Engineer: A binder has to displace water from a largely helical surface, covering nonpolar side chains without leaving polar ones buried and unpaired. That surface belongs to a phasin domain-containing protein from Gammaproteobacteria.

The target sequence is: MSFLTRIEALKDLIQEAVDKGATTVEQIHQTIAAMPLDALEKRGLLEGKASQVRETQAATIGAVYDAIRKVNQEVGDLASGLIESLEDQIAAQKNIGKKD

The starting minibinder, of 85 residues, is: NKKKIKRKIVELFLAHTSRVILNIVPPDNDDDDDDKVEKIKKELKEIYDEVLEKGEEFLDESDPDEGTLEALLAAVEELEEEASA

Analyst: All structures and effects here come from computation, and none from experiment. Each trial is compared with the reference, meaning the best design so far.

Engineer: What does V51W/L79G do to the binder?

Analyst: Predicted binding is unchanged. Helix 2 gains a large aromatic ring and helix 3 loses a side chain, but neither the start nor this variant can be placed reliably on the target.

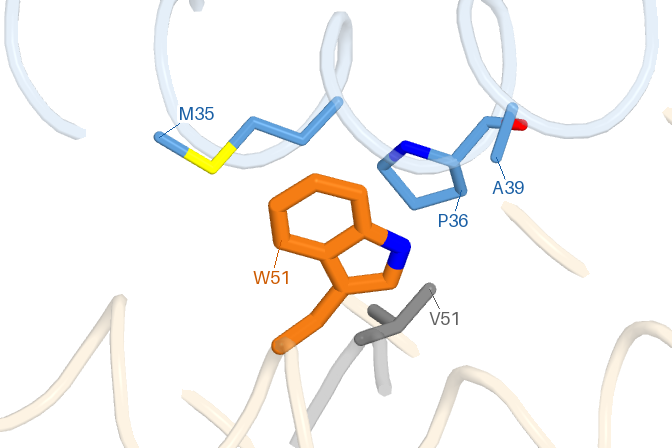
V51W is shown with the old side chain gray, the new one orange, and target Met35, Pro36 and Ala39 blue. The close-ups each come from a single predicted structure, whose polar contacts are dashed; the text goes by what most predictions agree on, which may be fewer bonds.

Engineer: And H16N/T68Y?

Analyst: The pair is predicted to be neutral. With an amide on helix 1 and a phenol on helix 3, the binder's position remains uncertain.

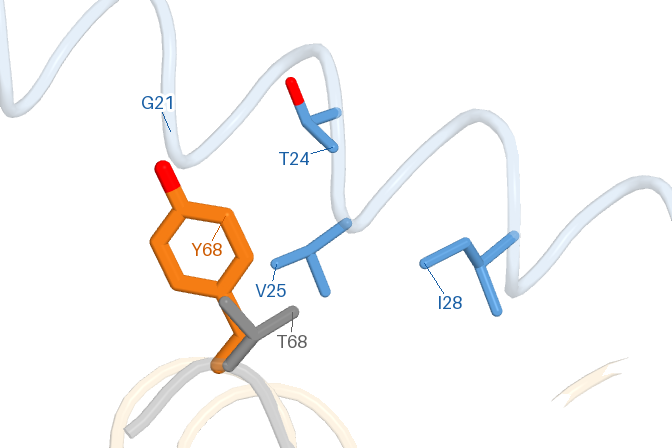
T68Y is shown with target Gly21, Thr24, Val25 and Ile28.

Engineer: What about K36V/V76M?

Analyst: It is expected to make no real difference. Removing a charge from helix 2 and lengthening a nonpolar side chain on helix 3 yields no defined interface.

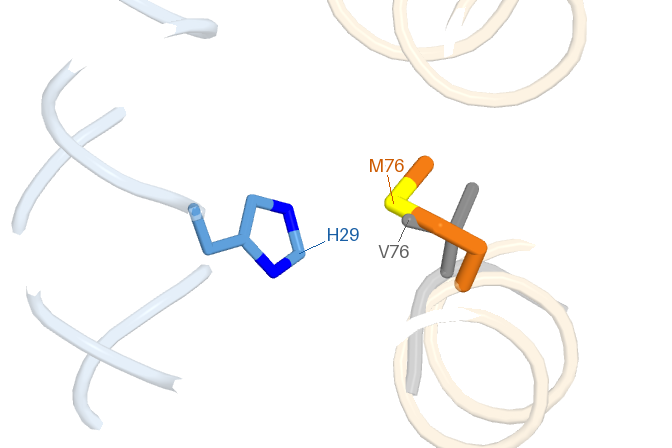
V76M appears with target His29.

Engineer: How does K36N fare?

Analyst: It is computed to be neutral. A polar amide here settles the binder no better than valine does.

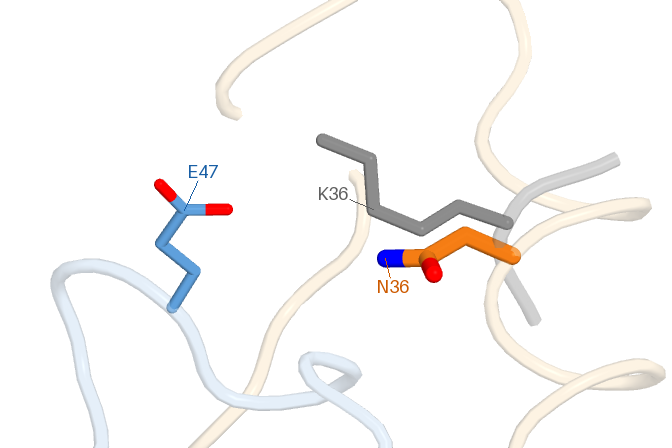
K36N appears with target Glu47.

Engineer: What comes of I24V/L59R?

Analyst: Predicted binding stays level. Helix 1 loses a carbon and helix 2 gains a charge, with no trustworthy contacts to interpret.

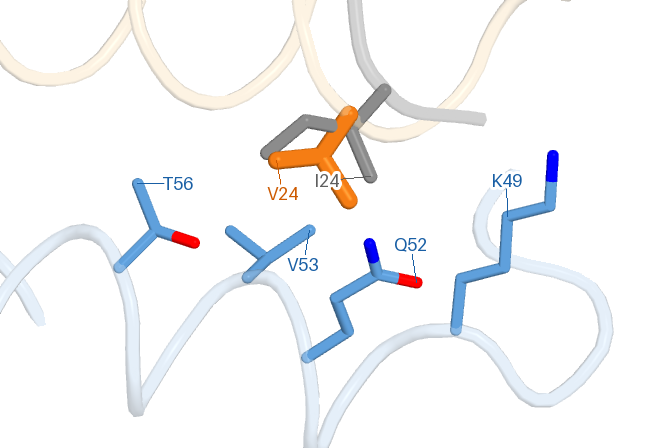
I24V is drawn with target Lys49, Gln52, Val53 and Thr56.

Engineer: And F13Y?

Analyst: The mutation is predicted to be neutral. Adding a hydroxyl to this helix 1 ring leaves the placement unresolved.

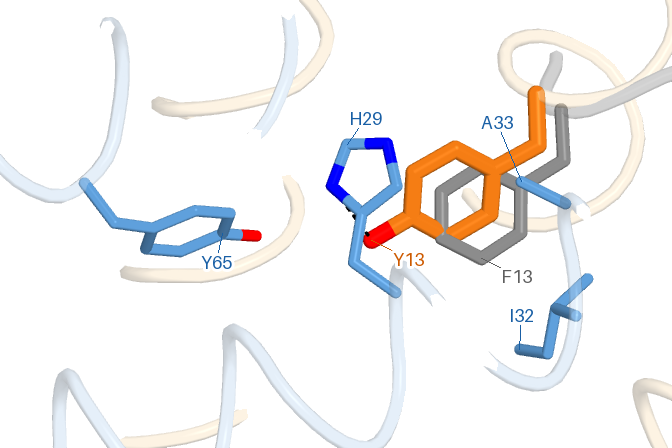
F13Y is drawn with target His29, Ile32, Ala33 and Tyr65.

Engineer: What about L44M/K54F?

Analyst: Predicted binding is again unchanged. A flexible thioether and a new ring on helix 2 give no dependable complex, so the start remains the reference.

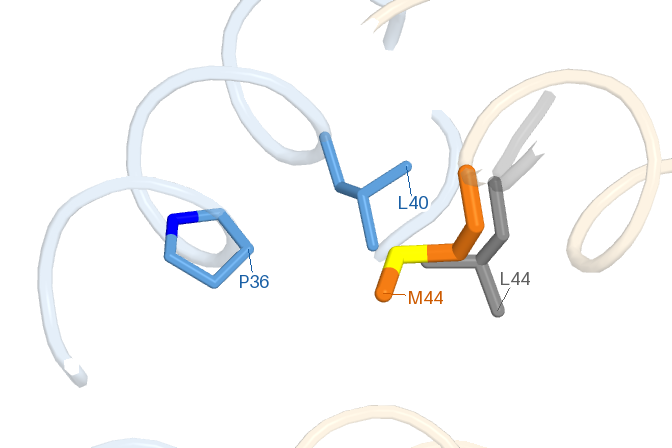
L44M is shown with target Pro36 and Leu40.

Engineer: How does E43Q/L72F fare?

Analyst: It is predicted to bind better and becomes the reference, now with a defined interface. On binder helix 2, Gln43 hydrogen-bonds to target Arg43 and rests against target Leu45. On helix 3, Phe72 covers target Gly21, Ala22, Val25 and Ile68. The small glycine and alanine plausibly leave room for a ring, though the trial cannot apportion credit between the mutations.

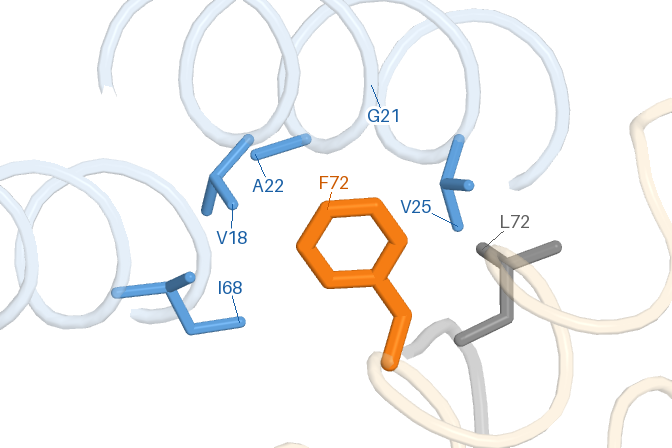
L72F is shown with target Val18, Gly21, Ala22, Val25 and Ile68, the old binder overlaid on the new pose.

Engineer: What does V25S/G55K do?

Analyst: Predicted binding is reduced, and the placement becomes uncertain. In the reference, Val25 on binder helix 1 touches target Leu46 and makes a backbone hydrogen bond to target Lys49, while Gly55 on helix 2 grazes target Ile32 and Met35. Serine may give up nonpolar contact, or lysine may crowd a greasy patch with a charged chain.

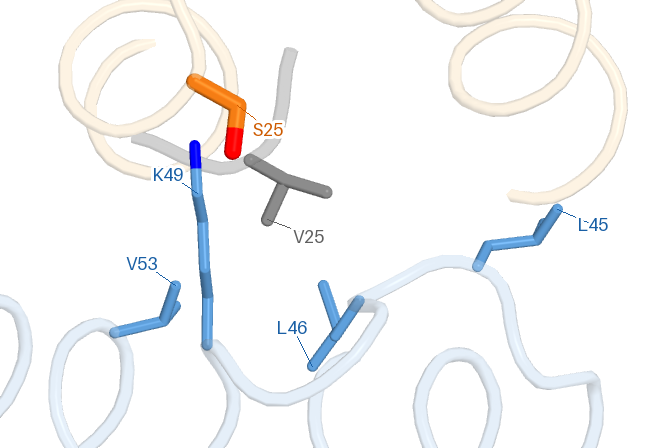
V25S appears with target Leu45, Leu46, Lys49 and Val53.

Engineer: And L44I?

Analyst: It is predicted to be neutral and is not kept. Either isomer on helix 2 lies against target Leu40, and a new contact between binder Thr68 and target Val25 brings no clear gain.

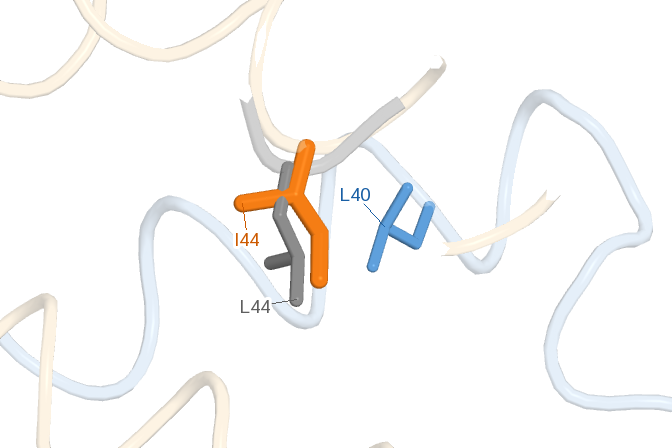
L44I appears with target Leu40.

Engineer: What about L44P?

Analyst: This is expected to hurt. The binder no longer has a reliable position, leaving the contact with target Leu40 in doubt. Proline lacks a backbone amide hydrogen and probably disturbs helix 2, which leucine and isoleucine can both maintain.

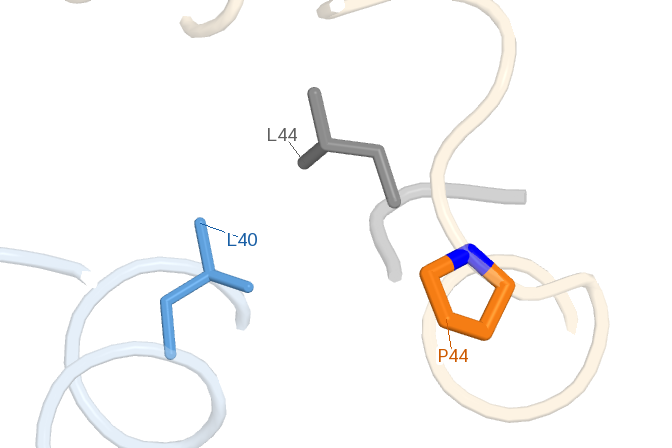
L44P is drawn with target Leu40, the variant overlaid on the earlier design's pose.

Engineer: What comes of G55A/L79I?

Analyst: The pair is computed to be unfavorable, and the interface loses definition. In the reference, Leu79 on binder helix 3 meets target Val64, a fit that branching nearer the backbone may spoil. Alternatively, binder position 55 may have little room beside target Ile32 and Met35. Both trials replacing that glycine fare worse, but each includes another mutation.

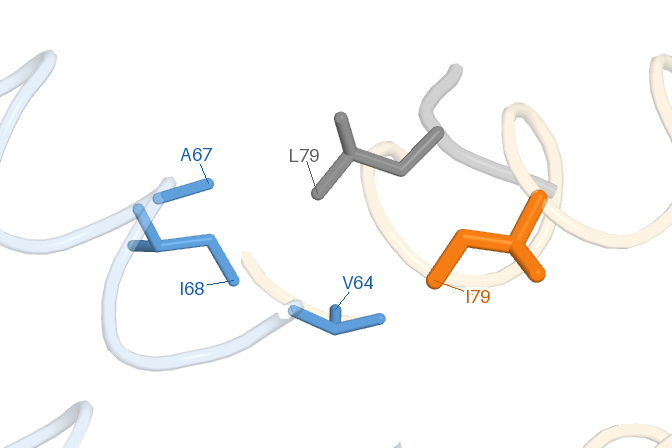
L79I is drawn with target Val64, Ala67 and Ile68.

Engineer: How does F13H/T17W fare?

Analyst: It is predicted to bind worse, with no dependable placement. On the reference's helix 1, Phe13 contacts target Ile28, His29 and Ile32, while Thr17 nestles among target Ala33, Pro36, Leu37 and Gln57, hydrogen-bonding to the glutamine. Tryptophan may be too large for that space, and histidine may suit the isoleucines poorly.

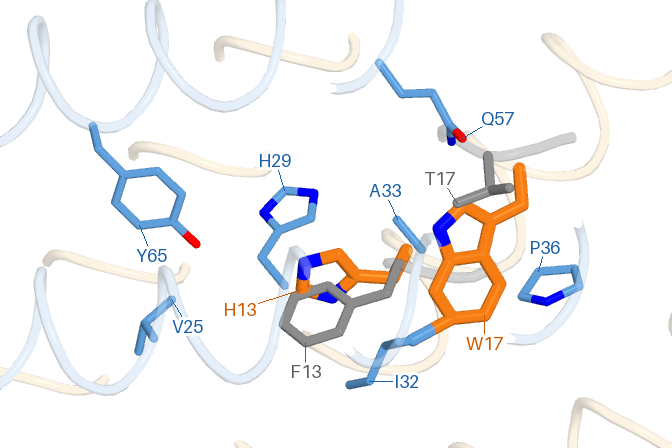
F13H/T17W is shown with target Val25, His29, Ile32, Ala33, Pro36, Gln57 and Tyr65.

Engineer: And F13T/I24V?

Analyst: Predicted binding is greatly improved, and both mutations join the reference. Binder Thr13 touches target Ile32 and Ala33, giving up the ring's contacts with Ile28 and His29. Binder Val24 keeps the backbone hydrogen bond to target Lys49 and the contacts with Gln52 and Val53, but no longer packs against Lys49 or Thr56.

New hydrogen bonds link binder His16 to target Gln57, and binder Thr17 to the backbone of target Ala33, so smaller side chains may let helix 1 seat more closely. Neither mutation is isolated, and the earlier I24V came with L59R in a binder lacking a defined interface.

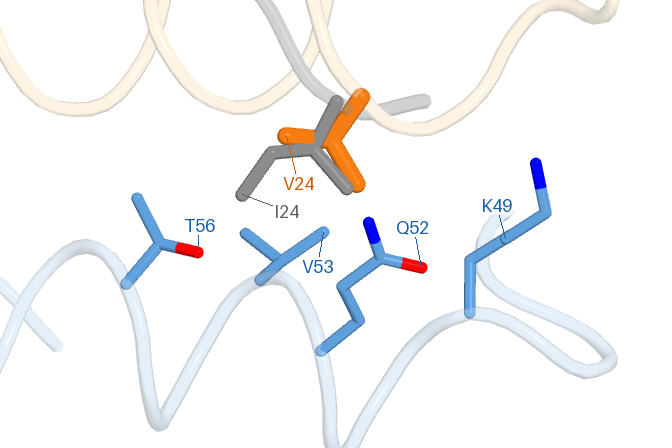
I24V is shown with target Lys49, Gln52, Val53 and Thr56.

Engineer: What does V24L/I40M do?

Analyst: Predicted binding is unchanged, so the reference stands. Binder Leu24 retains the backbone bond to target Lys49 and the contact with Val53, exchanging Gln52 for Thr56. On helix 2, Met40 leans on target Leu40, which isoleucine only brushed. Binder Ile47 gains target Pro36 while binder Lys39 loses target Leu45, and these exchanges may cancel.

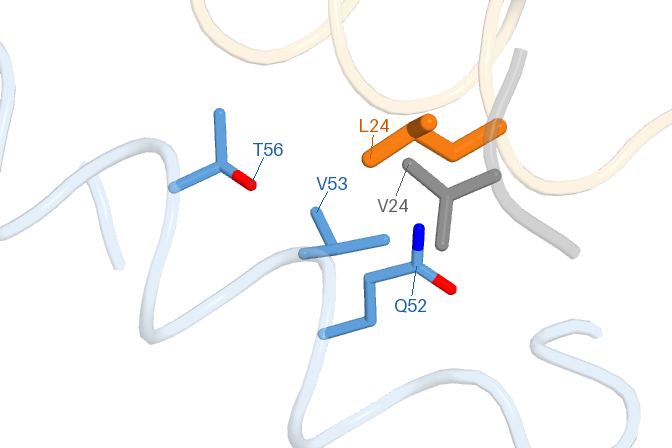
V24L appears with target Gln52, Val53 and Thr56.

Engineer: What about V10L/S62D?

Analyst: It is predicted to be deleterious. Leu10 on binder helix 1 meets target Ile32 as valine did, but Asp62 on helix 2 scarcely reaches target Ile28, which serine packed against. Despite added packing elsewhere, the recently gained hydrogen bonds of binder His16 and Thr17 disappear. Leucine may push helix 1 outward, or a carboxylate may be costly beside isoleucine.

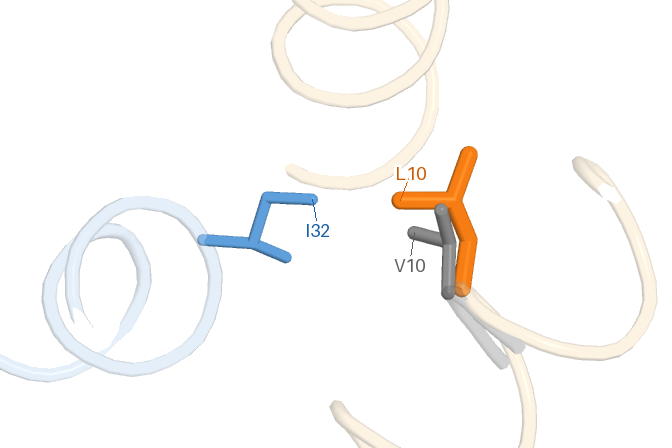
V10L appears with target Ile32.

Engineer: How does A71M fare?

Analyst: It is expected to help and is carried forward. Ala71 on binder helix 3 has no consistent contact, whereas methionine reaches target Gly21, Ala22, Val25, Tyr65 and Ile68. Binder Thr68 also gains target Val25, and binder Phe72 gains target Ile32. The long, flexible side chain probably fills nonpolar space that alanine leaves open.

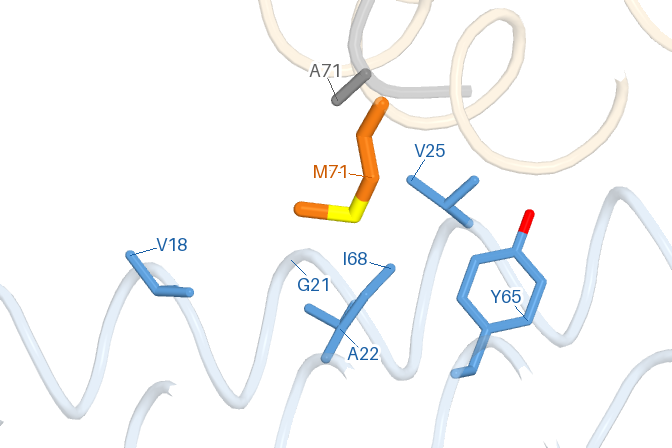
A71M is drawn with target Val18, Gly21, Ala22, Val25, Tyr65 and Ile68.

Engineer: And V76Q?

Analyst: Predicted binding is reduced. Val76 on binder helix 3 only skims target His29, while glutamine packs against it and forms a hydrogen bond. Other packing appears too, but binder His16 loses target Thr60 and binder Met71 loses target Ile68. The new bond may not repay those losses and the cost of stripping water from an amide.

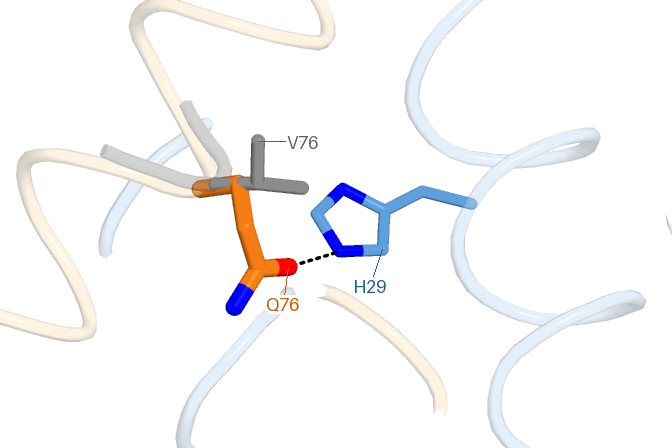
V76Q is drawn with target His29.

Engineer: Which design is best overall?

Analyst: The one carrying F13T/I24V/E43Q/A71M/L72F, which is predicted to bind far better than the start and has a confidently modelled interface.

Its sequence is: NKKKIKRKIVELTLAHTSRVILNVVPPDNDDDDDDKVEKIKKQLKEIYDEVLEKGEEFLDESDPDEGTLEMFLAAVEELEEEASA

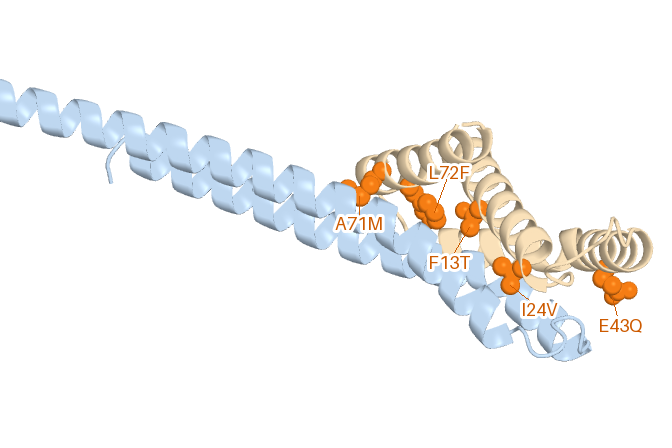
The final complex shows the target pale blue, the binder pale orange, and side chains differing from the start as orange spheres.

Engineer: What does this target want from a binder?

Analyst: The predictions favor broad nonpolar coverage with a few hydrogen bonds. On binder helix 3, they favor long Met71 and aromatic Phe72 around target Val25, with only methionine's benefit shown in isolation, and Leu79 against target Val64. On helix 2, leucine or isoleucine at position 44 meets target Leu40, while binder Ile47, Val51 and Phe58 cover the target helix from Ile28 to Arg43.

On helix 1, they favor compact side chains: Val10 and Thr13 at target Ile32, and Thr17 bonded to the backbone of target Ala33. The binder's aliphatic Val24 and Val25 add backbone bonds to target Lys49, with leucine tolerated at 24.

They disfavor proline at binder position 44 and glutamine at 76, despite its extra hydrogen bond. Paired mutations suggest, less firmly, avoiding added bulk at 10, 17 and 55, serine at 25 and negative charge at 62.